A methionine set among glutamates marks the helical face that this nanobody is modelled against, on an acyl carrier protein from Desulfuromonadales. The structures and outcomes here are all computed, not measured, with effects on binding predicted by scoring modelled interfaces.

Target: MTTHSFAKDIDETTENHQRITKRFVQILNEQWGIDKEKVSGESYFLRDFGADSLDVIELVMALEEDFDIEIYDAEWEKITTVNSVIELIIDKEDRRYYRLY

Starting nanobody: EVQLVESGGGQVETGGSLRLSCQASGSVSSIKRMAWFRQRPGKEREFVATIKISSGSTTYGSSVKGRFTISRDNAKSTVYLQMNSLKPEDTAVYYCYAWLGKTSSWGQGTQVTVSS

Predicted starting complex, target first:
Amino acid sequence: MTTHSFAKDIDETTENHQRITKRFVQILNEQWGIDKEKVSGESYFLRDFGADSLDVIELVMALEEDFDIEIYDAEWEKITTVNSVIELIIDKEDRRYYRLY
Amino acid sequence: EVQLVESGGGQVETGGSLRLSCQASGSVSSIKRMAWFRQRPGKEREFVATIKISSGSTTYGSSVKGRFTISRDNAKSTVYLQMNSLKPEDTAVYYCYAWLGKTSSWGQGTQVTVSS
Repeated sequence: MTTHSFAKDIDETTENHQRITKRFVQILNEQWGIDKEKVSGESYFLRDFGADSLDVIELVMALEEDFDIEIYDAEWEKITTVNSVIELIIDKEDRRYYRLY
Repeated sequence: EVQLVESGGGQVETGGSLRLSCQASGSVSSIKRMAWFRQRPGKEREFVATIKISSGSTTYGSSVKGRFTISRDNAKSTVYLQMNSLKPEDTAVYYCYAWLGKTSSWGQGTQVTVSS
């Protein structure tokens, strides 16, 4: 039976999302002291965490290094909520994987 | 440790151009990204432009895209900000910034004044 390949694909996607979420929340805690229990996917960096534009730019730089991705000009506008960053990182890792391999 | 020295600021009329320079010294091989920020009167420091040293990839703030260009000369450990089509709203102190991965460094700032 080949159900293993479908389950593997689903598990890897779920595992990647969970890995990215956990690591990103850890970065927020380390960089800004945000309590992990106060983070939701709908949290806004400026409104809910009090981040200013310098904080956001430094966050982008940390994300690029931690996830080994490059966040381009138009994508910097997407750095607004916790969910938008997670989705951006997922998309960057997916495109990098398919393009390079 | 990295030290940054900006130059090239000054006064210019609306529509004019200026070129800022930022020379880095010290542990310059550790620099991963350089950037320009500015602080307009009564405002918080805001992002202007950045360049990733390894790839040369650039990103711009929306208010300056199409008018400003960041570039680098790795042999001189210098980044530049070419500012064209200047507006009075561009009046600010411009700061050079270097990010080394775990630490960062700021320049002293250079004043740019755009007159009507």

That methionine is target Met61. It forms a nonpolar strip with Leu54, Ile57 and Trp76, bordered by acids including Glu58, Glu64 and Glu65. Each design is compared with the working design, the best one so far, and mutations always refer to the binder.

The first design is R33H in CDR1, where the arginine rests on target Met61 and forms a salt bridge with Glu64. The modelled interface is plausibly more stable. His33 lies against target Met61, Glu64 and Glu65 and hydrogen bonds to Glu65. The arginine's salt bridge goes, as does that of binder Lys32, so a snug polar ring seems to be worth more here than charge. R33H is carried forward.

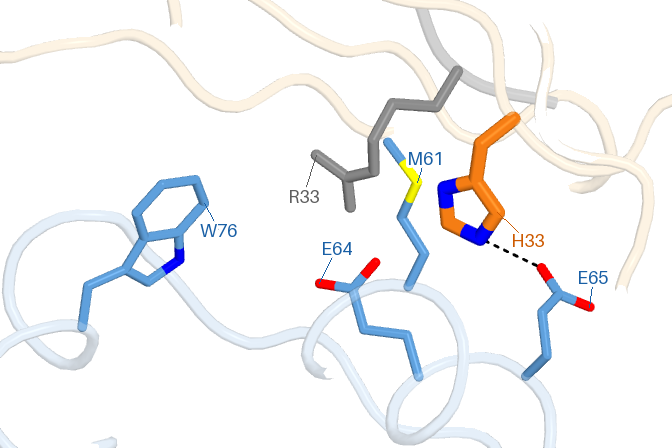
R33H beside target Met61, Glu64 and Glu65, with the old side chain gray, the new one orange and target residues blue. Dashes in these pictures mark polar contacts in a single prediction; a bond that most other predictions lack is treated as absent in the text.

Y97V replaces a CDR3 tyrosine that touches target Leu54, Glu58 and Met61 and hydrogen bonds to Glu58. The binder is predicted to bind far worse than the working design. It has no reliable placement on the target, perhaps because valine offers neither the reach nor the hydroxyl.

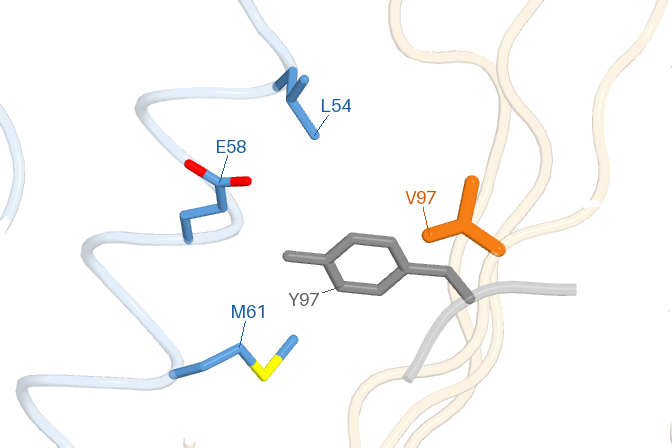
Y97V with target Leu54, Glu58 and Met61.

K32H/H33M/W99Y changes the residues around target Glu65. Binder Lys32 leans on it, His33 hydrogen bonds to it, and Trp99 in CDR3 covers it along with Met61 and Ala62. Predicted affinity trails that of the working design. His32 picks up a hydrogen bond to Glu65, but Met33 touches only Met61, and Tyr99 sits on Glu58 and Met61. Thinner coverage of the helix may be responsible, though no one mutation can be blamed.

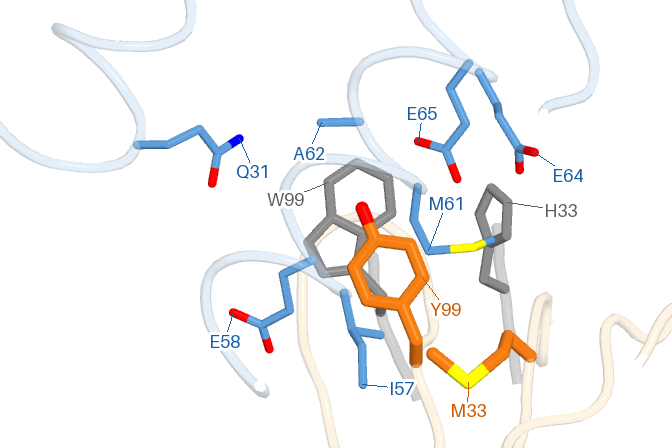
W99Y and H33M near target Glu58, Met61, Ala62 and Glu65.

K32L/K52L replaces the lysine on target Glu65 and a CDR2 lysine that hydrogen bonds to the backbone of target Ile69. The computed interface is much less stable, with no trustworthy pose. Leucine side chains carry no charge and donate no hydrogen bonds, which probably suits this acidic edge poorly.

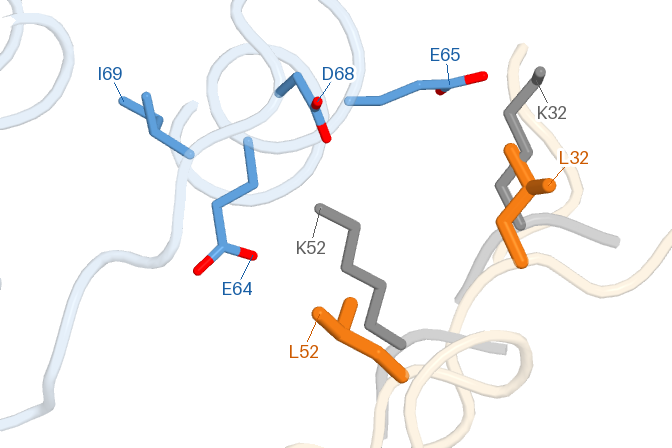
K52L and K32L by target Glu64, Glu65, Asp68 and Ile69.

W99Q puts an amide in place of the indole lying over target Met61, Ala62 and Glu65. The binder is expected to bind far worse, and no convincing complex emerges. Glutamine can still hydrogen bond, so the broad aromatic surface is the likely loss.

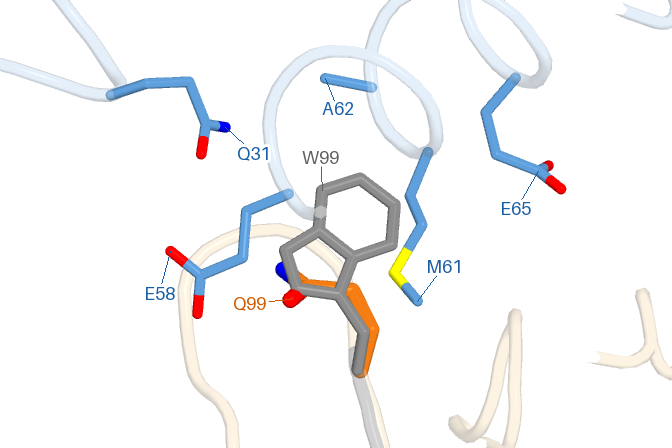
W99Q laid onto the earlier design's pose, with target Met61, Ala62 and Glu65.

In K52F/T59Y/G101H, the old Lys52 bonds to the backbone of target Ile69, Thr59 rests on target Asp73 and Trp76, and the Gly101 backbone bonds to target Gln31. Predicted affinity falls far behind. The pose is too uncertain to read, but the added rings could crowd the interface, and phenylalanine cannot replace the lysine's hydrogen bond.

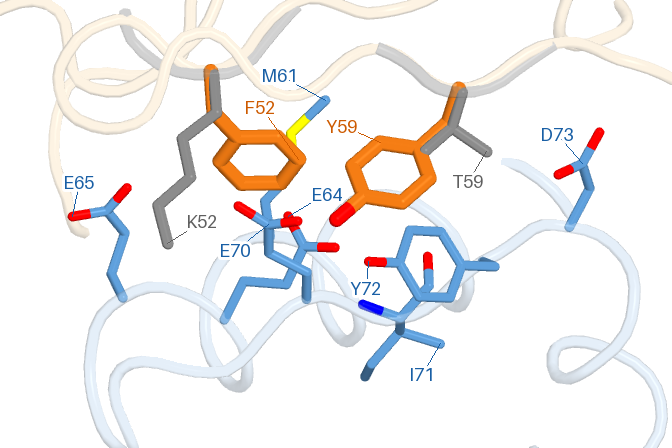
T59Y and K52F laid onto the earlier design's pose, near target Glu64, Glu70 and Asp73.

H33E/W99L alters the histidine and tryptophan that share target Met61 and Glu65. The modelled interface is far less stable and lacks a dependable arrangement. An acid facing glutamates should be repelled, and leucine covers less surface than tryptophan, so either change could be at fault.

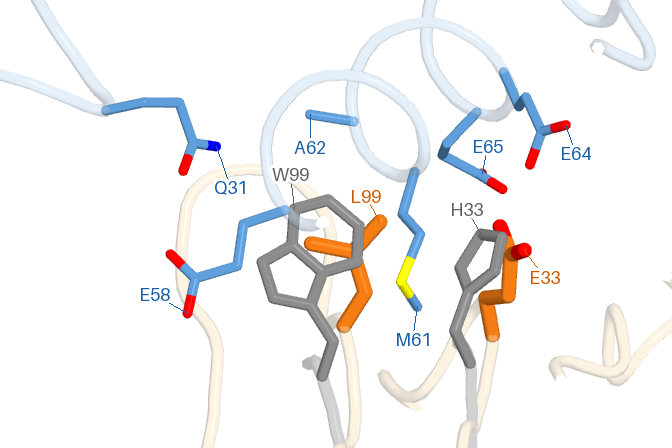
H33E and W99L with target Met61, Glu64 and Glu65.

H33I/S55K/Y97W changes the hydrogen bond partners of target Glu65 and Glu58, plus a CDR2 serine that grazes target Glu70. Carrying these, the binder is predicted to bind much worse and cannot be placed with confidence. Lysine near an acid looks reasonable, but any benefit is presumably outweighed by a nonpolar residue at 33, a larger ring at 97, or both.

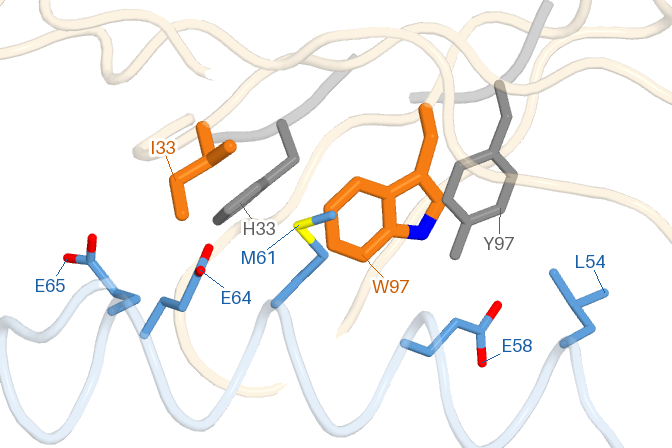
Y97W and H33I among target Leu54, Glu58, Met61 and Glu65.

T59I/Y97G swaps the threonine on target Asp73 and Trp76 and removes the ring on target Leu54, Glu58 and Met61. Computed affinity trails that of the working design. Ile59 keeps the threonine's partners, while Gly97 makes no lasting contact. Binder His33 loses its bond to Glu65, and new links appear to target Ser53, Glu70 and Asp73. These may cushion the loss, though it is unclear why this design holds a pose when Y97V does not.

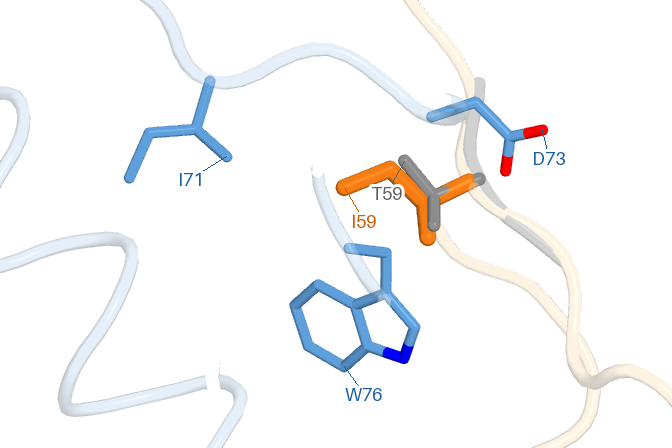
T59I with target Ile71, Asp73 and Trp76, the old binder laid onto the new pose.

K32S/S104R changes the lysine resting on target Glu65 and a CDR3 serine that only brushes target Glu58. The modelled interface is plausibly more stable. Ser32 still touches Glu65, and Arg104 lies along Glu58 in a salt bridge. Binder Lys52 gains a bridge to target Asp68, and His33 moves its hydrogen bond to Glu64. The new charge pair at 104 is an attractive explanation, although it is not tested alone. Both mutations join R33H in the working design.

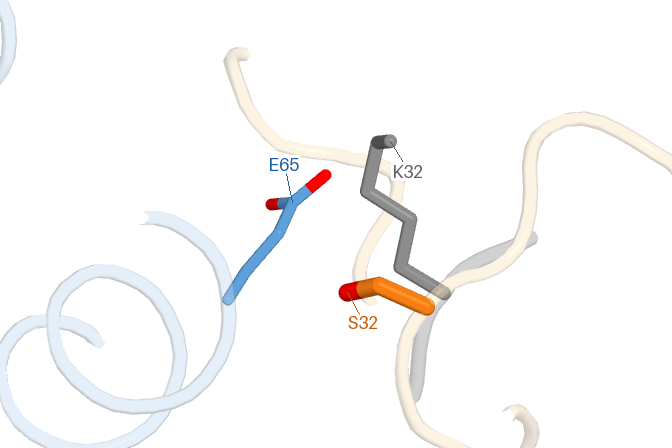
K32S next to target Glu65.

T50S/G101E/R104Y alters a threonine skimming target Met61, the glycine bonded to target Gln31 and the arginine paired with Glu58. The binder is predicted to bind worse. Ser50 remains marginal, and Tyr104 hardly reaches Glu58. Glu101 pairs with target Arg23 but also sits near Glu65 and Asp66. That repulsion and the lost arginine bridge probably outweigh the gain.

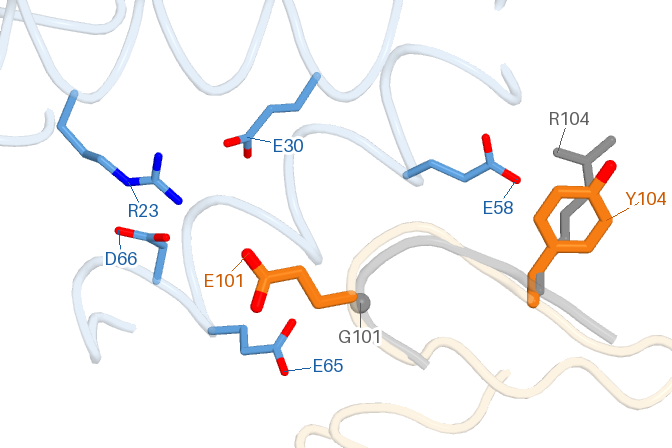
G101E and R104Y with target Arg23, Glu58, Glu65 and Asp66.

S32H/Y97F changes the serine on target Glu65 and the tyrosine that touches Met61 and bonds to Glu58. The computed interface is much less stable, without a credible pose. Phenylalanine lacks only the hydroxyl, which suggests that the hydrogen bond matters, but His32 may contribute too.

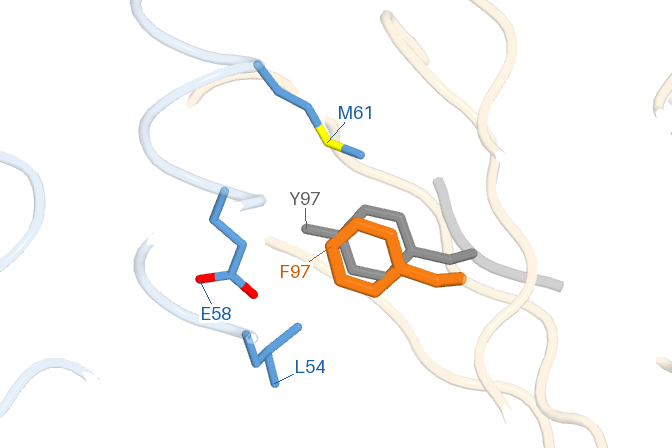
Y97F beside target Leu54, Glu58 and Met61.

Y97E replaces that same tyrosine on target Glu58 and Met61, this time alone. Predicted affinity drops far below that of the working design, and the binding geometry is unresolved. A likely reason is that glutamate gives up the ring and brings negative charge toward Glu58.

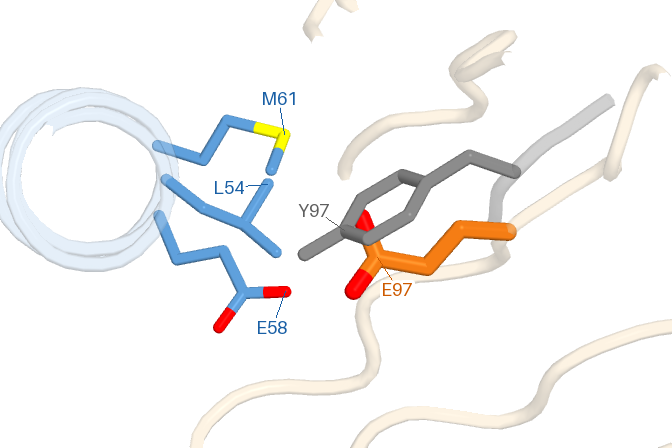
Y97E near target Leu54, Glu58 and Met61.

In S32K/K52R/K102G, the old Ser32 touches target Glu65 and Lys102 just grazes target Gln31. Lys52 bonds to the backbones of target Glu64 and Ile69 and bridges to Asp68 and Glu70. The binder is predicted to bind better than the working design. Arg52 keeps the backbone bonds and bridges to Glu65 and Asp68. Lys32 rests on Glu65, His33 bonds to it again, and Gly102 has no persistent contact. Arginine's broad guanidinium may suit this cluster of carbonyls and acids, though the credit cannot be divided. All three mutations are kept.

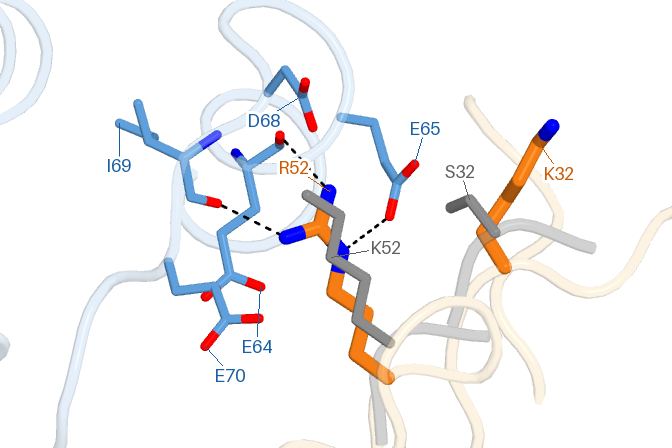
K52R and S32K with target Glu64, Glu65, Asp68, Ile69 and Glu70.

H33W/T50Y enlarges the histidine bonded to target Glu65 and the threonine at the fringe of Met61. The modelled interface is far less stable. Tyr50 does reach target Ile57, Met61 and Trp76, but Trp33 leaves Glu65. Binder Arg52 gains a bridge to Glu64 while losing its links to Glu65, Asp68 and Ile69. The extra nonpolar contact apparently fails to pay for the disturbed polar network.

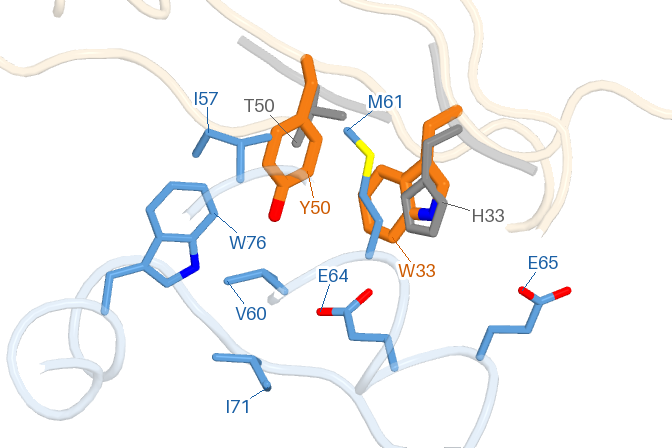
H33W and T50Y among target Ile57, Met61, Glu64, Glu65 and Trp76.

H33N/G102K changes the histidine spanning target Met61, Glu64 and Glu65 and a glycine with no regular partner. The binder is expected to bind far worse. Asn33 touches only Met61, Lys102 finds no stable partner, and Arg52 trades its Glu65 and Asp68 bridges for Glu64. Earlier working designs carry Lys102, so losing the histidine is the likelier cause.

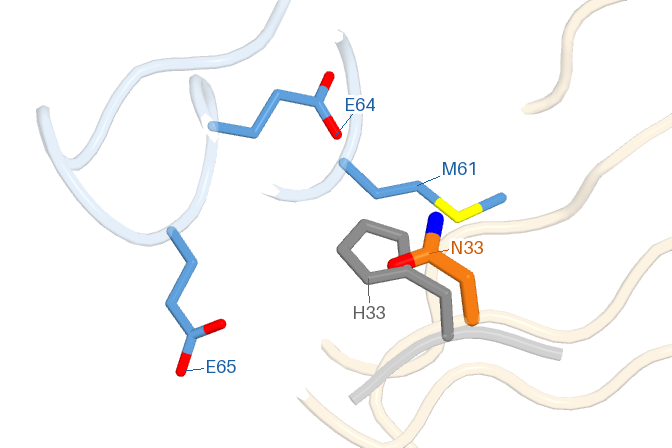
H33N beside target Met61, Glu64 and Glu65.

The best design overall is R33H/K52R/K102G/S104R, with position 32 back at its original lysine. It is predicted to bind far better than the start, with moderate confidence in the modelled interface.

Its sequence: EVQLVESGGGQVETGGSLRLSCQASGSVSSIKHMAWFRQRPGKEREFVATIRISSGSTTYGSSVKGRFTISRDNAKSTVYLQMNSLKPEDTAVYYCYAWLGGTRSWGQGTQVTVSS

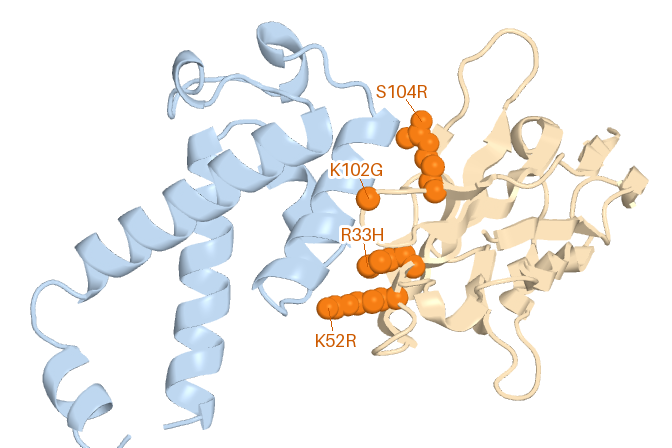
The whole final complex, with the target pale blue, the binder pale orange and side chains that differ from the start as orange spheres.

The predictions favor aromatic cover for the target's nonpolar strip. Binder Tyr97 and Trp99 lie over Met61, with the tyrosine also bonding to Glu58, and single mutations support both. Framework Phe37, Phe47 and Trp106 cover target Leu54, Ile57 and Trp76, although they are never varied.

Around that strip, the predictions favor hydrogen bond donors and positive charges that reach a partner. That means histidine at 33 against target Glu64 and Glu65, arginine at 52 toward the Asp68 and Ile69 loop, and arginine at 104 on Glu58. The evidence for the arginines comes only from combined mutations. On the same predicted basis, avoid replacing Tyr97 or Trp99, resizing His33, making position 52 nonpolar, or pointing new acids at this already acidic surface.